A binder for this site on the thiosulfate sulfurtransferase from Adlercreutzia has to cover a chemically mixed surface. Leucine, valine and alanine side chains lie among charged groups and amides on several helices and loops, and the problem is to shield the nonpolar parts from water without leaving buried polar groups unpaired.

Target sequence: MRAYQVVDADYVERERGSMPLVDVRPPLLYDAGHIPTALNVRLDVAAASDDPAETLAELFRSEGIFPEDAVIVYCQSGIHAKIACDYLASVGYTELRLYAGSMNDWVGDPARPVEVSEAVLARAS

Starting minibinder, 63 residues: MLLEDITEEQWEIWEKRLKQVIEKFEEELKDPKKKKVYPKGIREEIERFIKELKKDYKRVINR

Folding the sequences together gives this model.
């Protein structure tokens, strides 16, 4: 059994309104452009901890995403999202969807919407 | 906010911040714990991402 189901951009576009979509990139990349509806859950924070898998699971739970929930995980190129999925599977997540193409694939199609965070656009007051 | 909806003034702010993203990320990679986590070629991935976002925006404003 694979630790996750590999999904494509059409799946993400169709399903992102019906299950959580998680961007595991650093906040500066997330803020610069992400898939609409995506939550930012920092893999870099978890990976720097003493127990990366449990720390990542705590971060997912804090967003209301539990081991039995279907969830789409992506990053920039798919590499870090796969690492995140492997961590989550090791601590009991069973319904992981890996968007392997991730943001690189998403931005390659101009029809796909990209959301930017207000923080990036804010002027210093 | 959708990238396609930002104004030209907001675009200039956005572009400046993107340059800072690369610089800040490179500084973070000097930390051995963070460098160990990131795959080889992560800087090239970030630069490619920024290039594609600029391309998408230019398509929108030239329409």
């Amino acid at each position: 059994m694979r630790a996750y189901q590999v999904v494509d951009a059409d799946y993400v576009e169709r399903e992102r309104g019906s299950m959580p979509l998680v961007d595991v990139r650093p906040p500066l990349l997330y803020d610069a452009g992400h898939i609409p509806t995506a939550l930012n859950v920092r893999l870099d924070v978890a990976a720097a901890s003493d127990d990366p898998a449990e720390t990542l699971a705590e971060l997912f739970r804090s967003e209301g995403i539990f081991p039995e929930d279907a969830v789409i995980v992506y990053c920039q190129s798919g590499i870090h999202a796969k690492i995140a999925c492997d961590y989550l599977a090791s601590v009991g997540y069973t319904e992981l969807r890996l968007y392997a193409g991730s943001m690189n694939d998403w931005v390659g199609d101009p029809a796909r919407p990209v959301e930017v965070s207000e923080a990036v656009l804010a002027r210093a007051s | 906010m959708l990238l396609e909806d930002i104004t030209e003034e907001q675009w200039e702010i956005w572009e400046k911040r993107l340059k800072q993203v690369i610089e800040k990320f490179e500084e973070e990679l000097k930390d051995p714990k963070k460098k160990k986590v990131y795959p080889k070629g992560i800087r090239e991935e970030i630069e490619r991402f920024i290039k594609e976002l600029k391309k998408d925006y230019k398509r929108v404003i030239n329409r």

All structures and binding effects described here were estimated by computation and would have to be confirmed in the laboratory. Each design was built on the running best and compared with it, beginning with the starting sequence, which had no reliable modelled position on the target.

## Design 1

Arg17Tyr + Asp56Ile gave a large predicted gain and became the running best. A defined complex appeared, in which Tyr17 of binder helix 1 hydrogen-bonded to the backbone of target Leu28 and lay against Leu28, Asp31, Ala32, Val120 and Arg123. Ile56, in binder helix 3, met target Val114. Replacing two charges with groups that are easier to bury probably helped, although their contributions could not be separated.

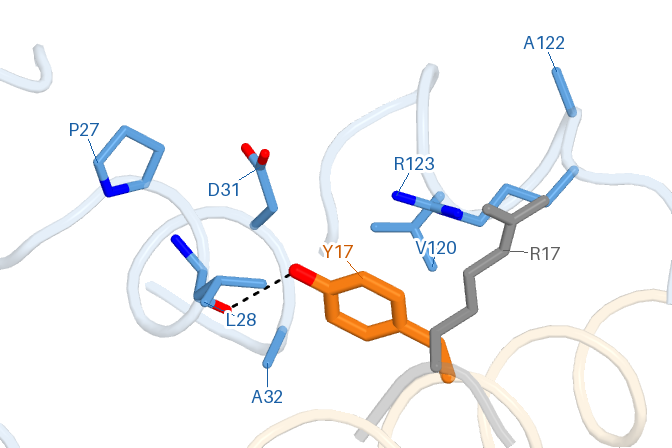
Arg17Tyr among target Leu28, Asp31, Ala32, Val120 and Arg123, with the old side chain gray, the new one orange and target residues blue. Each close-up shows one of several predicted models, with close polar atoms joined by dashes; some don't hold up in repeat predictions, and the text doesn't count them.

## Design 2

Ile6Leu left predicted binding essentially unchanged and was not adopted here. In this binder loop, isoleucine touched target Leu121, while leucine also reached Val116. Elsewhere, binder Leu53 met target Gly33, and binder Ile56 exchanged target Val114 for Val107. The two isomers appeared to serve equally well.

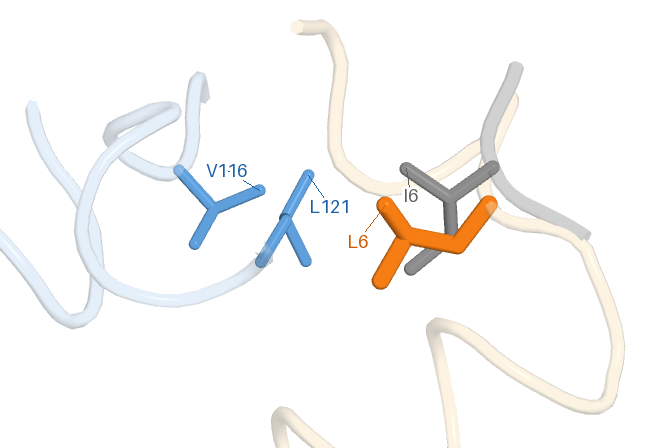
Ile6Leu beside target Val116 and Leu121.

## Design 3

Gln10Val + Lys33Phe + Phe49Leu caused a large predicted loss, leaving no dependable complex. Phe49 in binder helix 3 had spanned target Leu29, Gly33, Gln76, Met103 and Val107. Binder Gln10 had rested on target Leu121, whereas Lys33 in binder helix 2 had only grazed target Ala48. Leucine may have been too small to replace the ring, but the other substitutions could have contributed.

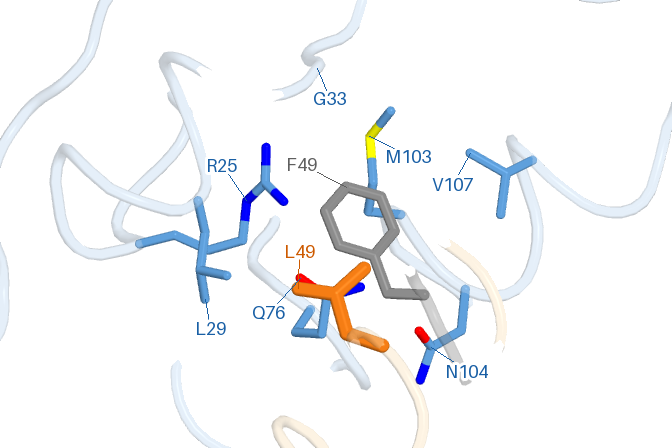
Phe49Leu, superimposed on the earlier pose, near target Leu29, Gly33, Gln76, Met103 and Val107.

## Design 4

With Ile13Arg + Lys16Arg, the predicted loss was large and the binder could not be placed reliably. In binder helix 1, Ile13 had contacted target Leu121, and Lys16 had lacked a consistent partner. Introducing a charge at a nonpolar contact seemed a likelier cause than exchanging one basic residue for another.

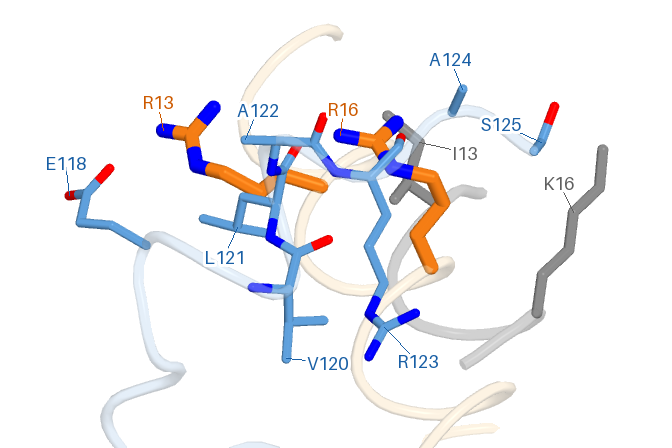
Ile13Arg + Lys16Arg, overlaid on the earlier pose, near target Val120, Leu121, Arg123 and Ala124.

## Design 5

Ile46Leu + Glu52Ala made no appreciable predicted difference and was set aside. In binder helix 3, Leu46 kept the contact with target Leu29 and added Gln76, while Ala52 still reached target Val107, as glutamate had. Several other contacts shifted, but both positions apparently retained enough nonpolar surface.

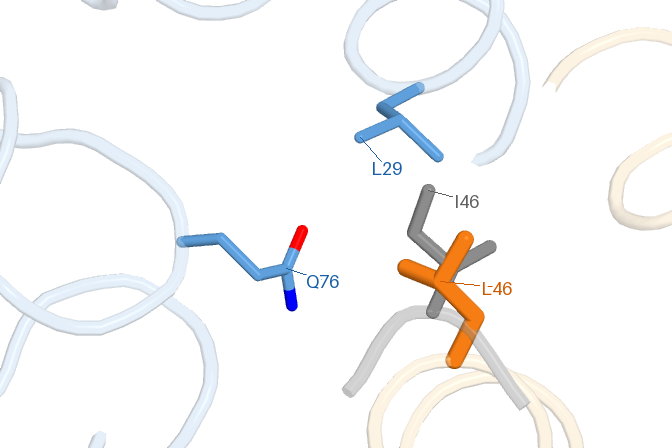
Ile46Leu next to target Leu29 and Gln76.

## Design 6

Ile6Leu + Lys24Tyr + Arg59Thr produced a predicted gain, and all three were carried forward. These binder positions kept their respective target partners, Leu121, Leu28 and Pro110. However, Lys24 in helix 1 had sat close to target Arg123, and tyrosine removed that pairing of positive charges while still covering Leu28. Two other like-charge approaches also disappeared, and binder Ile56 gained contacts with target Val107 and Pro110. Reduced repulsion was a plausible explanation, though only Ile6Leu, neutral in design 2, had been tested alone.

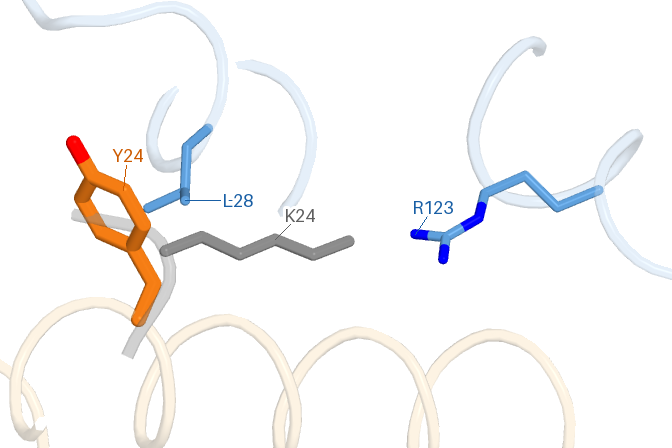
Lys24Tyr with target Leu28 and Arg123.

## Design 7

Gln10Glu + Glu45Arg led to a large predicted loss, with no well-defined complex. Glu45 in binder helix 3 had hydrogen-bonded to target Asn104, whereas binder Gln10 only brushed target Leu121 in the running best. The arginine side chain is longer, oppositely charged and unable to accept a hydrogen bond as a carboxylate does, which made position 45 the stronger suspect.

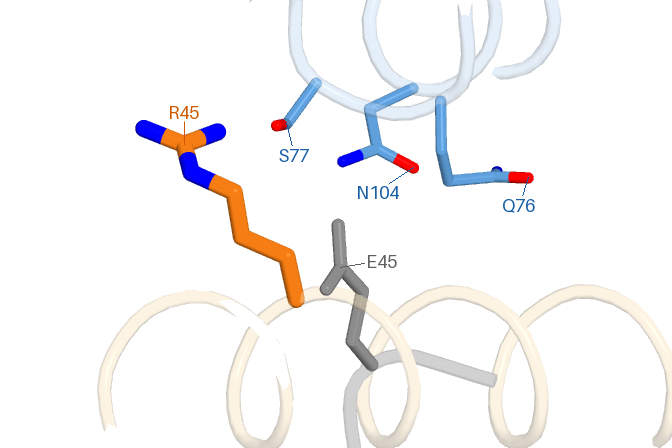
Glu45Arg, placed on the earlier pose, near target Gln76, Ser77 and Asn104.

## Design 8

Leu18Ala yielded a predicted gain and became the running best. Leucine in binder helix 1 had touched target Ala32, but alanine made no persistent target contact. Meanwhile, binder Tyr17 regained packing against target Leu28, and binder Phe49 against target Gly33. The small, helix-favoring residue may have allowed these rings to settle more closely, outweighing the contact it gave up.

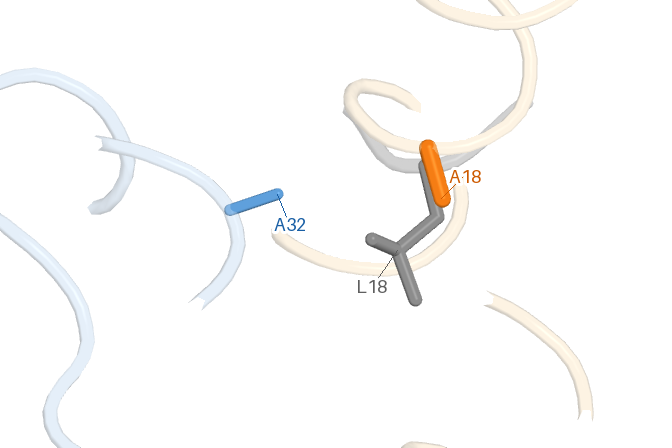
Leu18Ala opposite target Ala32.

## Design 9

Gln10Tyr + Trp14Ile + Glu45Leu brought a large predicted loss, and no trustworthy binding arrangement remained. Trp14 in binder helix 1 had hydrogen-bonded to the backbone of target Ala32 and covered Val116. Binder Glu45 had engaged target Gln76 and Asn104, and binder Gln10 had touched target Leu121. Aliphatic side chains at 14 and 45 could supply neither hydrogen bond, which probably contributed.

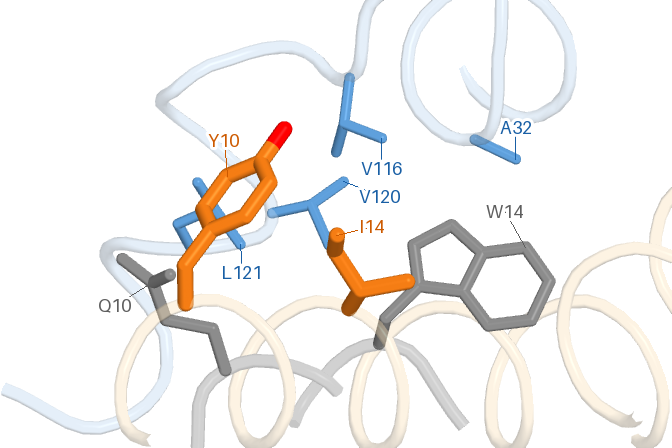
Gln10Tyr + Trp14Ile, superimposed on the earlier pose, with target Ala32, Val116, Val120 and Leu121.

## Design 10

For Trp14Phe + Phe49Trp, the result was a large predicted loss. Binder Phe14 lay against target Ala32 and Val116 but lacked the indole NH that had bonded to the Ala32 backbone. Binder Trp49 kept all of phenylalanine's partners and added target Ala32. The hydrogen bonds from binder Tyr17 and Glu45 also vanished, suggesting that exchanging ring sizes disturbed the fit beyond the substituted positions.

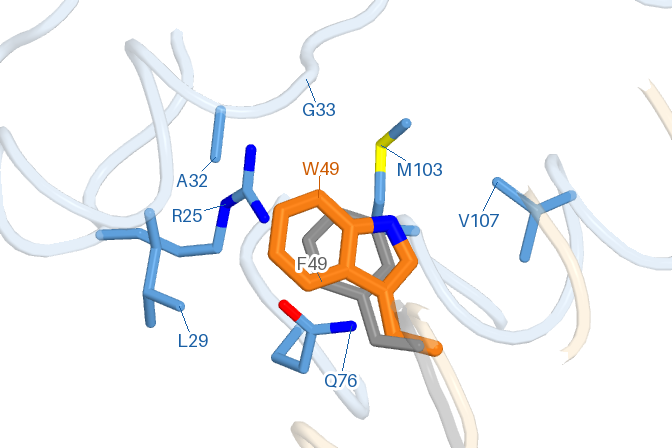
Phe49Trp among target Leu29, Ala32, Gly33, Gln76, Met103 and Val107.

## Design 11

Glu45Tyr alone gave a predicted loss. Glutamate had leaned on target Gln76 and hydrogen-bonded to Asn104, whereas tyrosine lay against Ser77. Neither this contact nor a new one between binder Pro39 and target Ile79 appeared to compensate for the missing polar interaction.

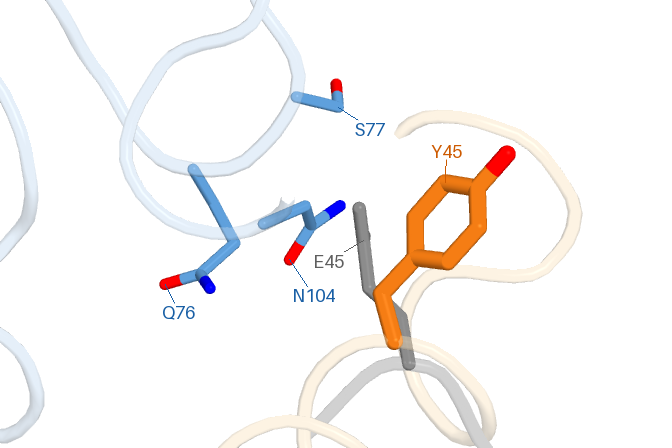
Glu45Tyr beside target Gln76, Ser77 and Asn104.

## Design 12

Tyr17Phe + Phe25Met resulted in a predicted loss. Binder Phe17 preserved the ring's packing but, without a hydroxyl, could not bond to the backbone of target Leu28. Further along helix 1, Met25 lost the contact that phenylalanine had made with target Leu29, and binder Glu45 slipped away from target Gln76. Either substitution could have been responsible.

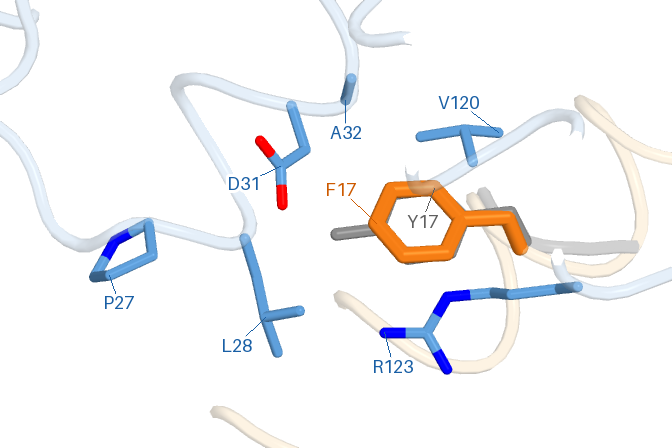
Tyr17Phe surrounded by target Leu28, Asp31, Ala32, Val120 and Arg123.

## Design 13

Glu52Ala was predicted to be neutral, so the running best stood. Both side chains contacted target Val107 from binder helix 3. Consistent with design 5, the carbons nearest the backbone seemed sufficient, with little contribution from the carboxylate.

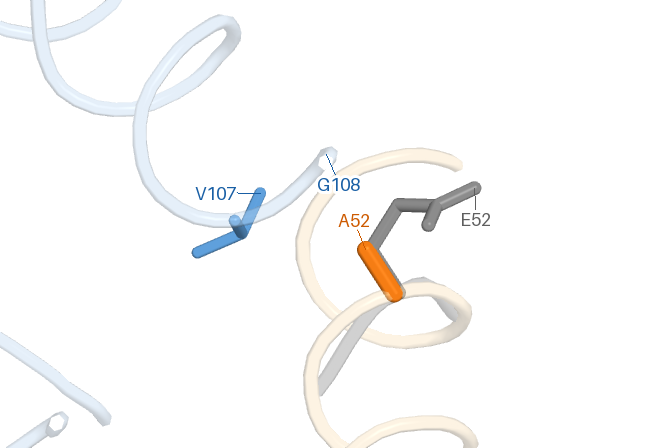
Glu52Ala next to target Val107 and Gly108.

## Design 14

Gln10Ile + Tyr17Trp incurred a large predicted loss and left the binder's placement uncertain. Binder Gln10 had contacted target Leu121, while Tyr17 had fitted between the target helices bearing Leu28 and Val120. A bulkier indole might neither fit there nor reproduce the hydroxyl's backbone bond, although an effect of the β-branched Ile10 could not be excluded.

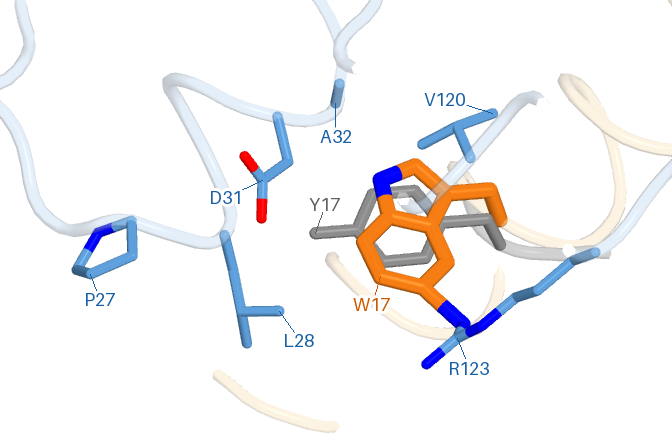
Tyr17Trp with target Leu28, Asp31, Ala32, Val120 and Arg123.

## Design 15

Phe25Arg + Glu45Asp showed a large predicted loss. Binder position 25 gave up its packing against target Leu29 and merely skimmed Pro26. Binder Asp45 kept the negative charge but held neither target Gln76 nor Asn104. Since aspartate is one methylene shorter than glutamate, reach probably mattered, alongside the removal of a nonpolar ring.

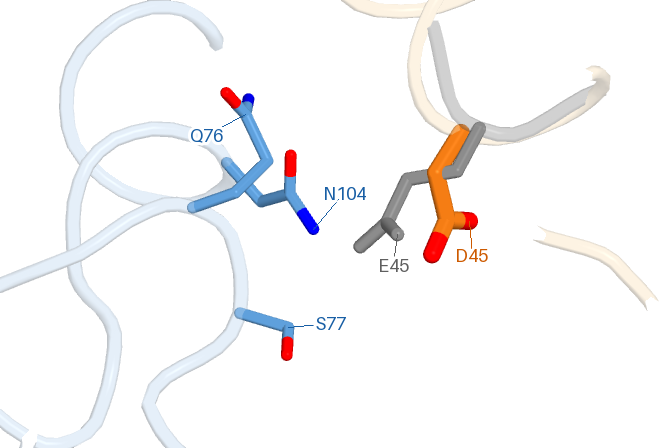
Glu45Asp near target Gln76, Ser77 and Asn104.

## Design 16

From Gln10Glu + Phe49Trp came a predicted loss. Binder Glu10 still touched target Leu121, and binder Trp49 added target Ala32 to the existing partners, so the contacts did not explain the result. The complex did persist with Glu10, supporting the inference that Glu45Arg had contributed to the disruption in design 7.

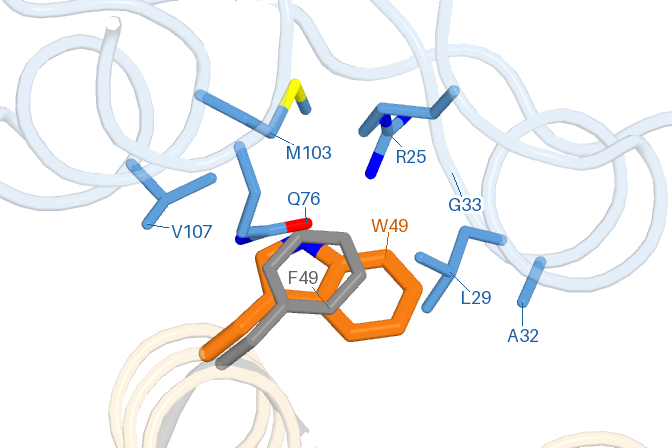
Phe49Trp against target Leu29, Ala32, Gly33, Gln76, Met103 and Val107.

## Design 17

Ile46Leu + Phe49Asn + Leu53Phe, all in binder helix 3, produced a large predicted loss. Asn49 retained only target Leu29 from phenylalanine's broad footprint, Leu46 lost that same partner, and position 53 moved from target Val114 to Leu29 and Ala32. Binder Glu45 and Glu52 also lost their contacts. The helix seemed to have shifted, plausibly because a small polar amide could not fill the space left by the ring.

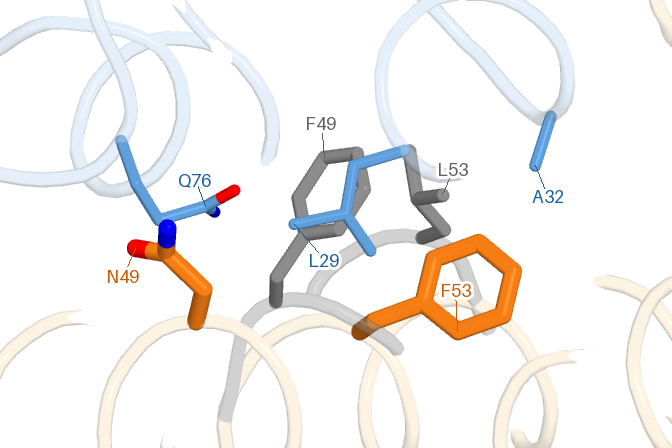
Phe49Asn + Leu53Phe near target Leu29, Ala32 and Gln76, with the old binder overlaid on the new pose.

## Design 18

Tyr24Lys + Ile56Arg + Thr59Arg registered a predicted loss. Binder Ile56 had rested on target Val107 and Pro110; arginine instead hydrogen-bonded to the backbones of Val107, Asp109, Pro110 and Arg112 and lay along Pro110 and Val114. Binder Lys24 still met target Leu28, binder Arg59 came into faint contact with target Pro110, and binder Leu3 lost its packing against target Val114. The cost of drawing added charges out of water may have exceeded the value of the new hydrogen bonds, but two substitutions from design 6 were also reversed, so Arg56 could not be judged alone.

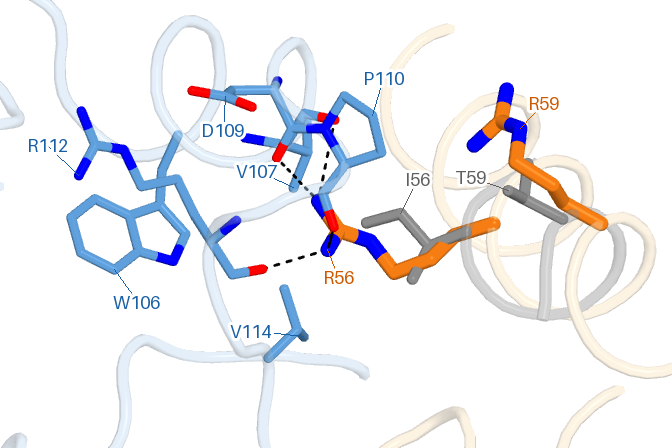
Ile56Arg + Thr59Arg beside target Val107, Asp109, Pro110, Arg112 and Val114.

## The overall best design

Design 8 ranked highest, with a large predicted gain over the start. It carried Ile6Leu + Arg17Tyr + Leu18Ala + Lys24Tyr + Asp56Ile + Arg59Thr.

Final sequence: MLLEDLTEEQWEIWEKYAKQVIEYFEEELKDPKKKKVYPKGIREEIERFIKELKKIYKTVINR

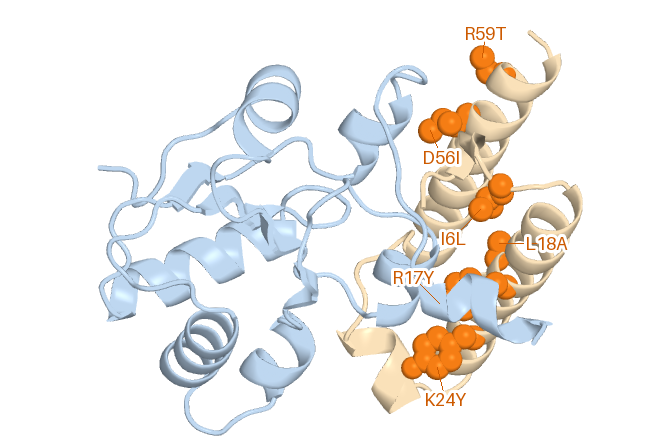
The whole final complex, with the target pale blue, the binder pale orange and side chains that differ from the start as orange spheres.

## What the predictions favored

The predictions favored an interface built around three binder aromatics of particular size. Trp14 and Tyr17 combined packing with hydrogen bonds to the target backbone at Ala32 and Leu28, respectively, while Phe49 covered the patch around target Leu29, Met103 and Val107. Alanine was preferred to leucine at binder position 18, and glutamate at 45 had the length and chemistry to bond with target Asn104.

Around this center, the favored design placed uncharged side chains on nonpolar surfaces: binder Tyr24 on target Leu28, Phe25 on target Leu29, Ile13 on target Ala124, and Ile56 on target Val107 and Pro110. Binder Met1 and Leu3 added backbone hydrogen bonds to target Val116 and Val114. Binder positions 6 and 46 accepted leucine or isoleucine, and 52 accepted alanine.

The predictions disfavored replacing binder Glu45, altering the three central rings, or placing charges at binder positions 13, 24, 25 and 56, although most of that evidence came from combined substitutions. Additional contacts did not by themselves bring a predicted gain.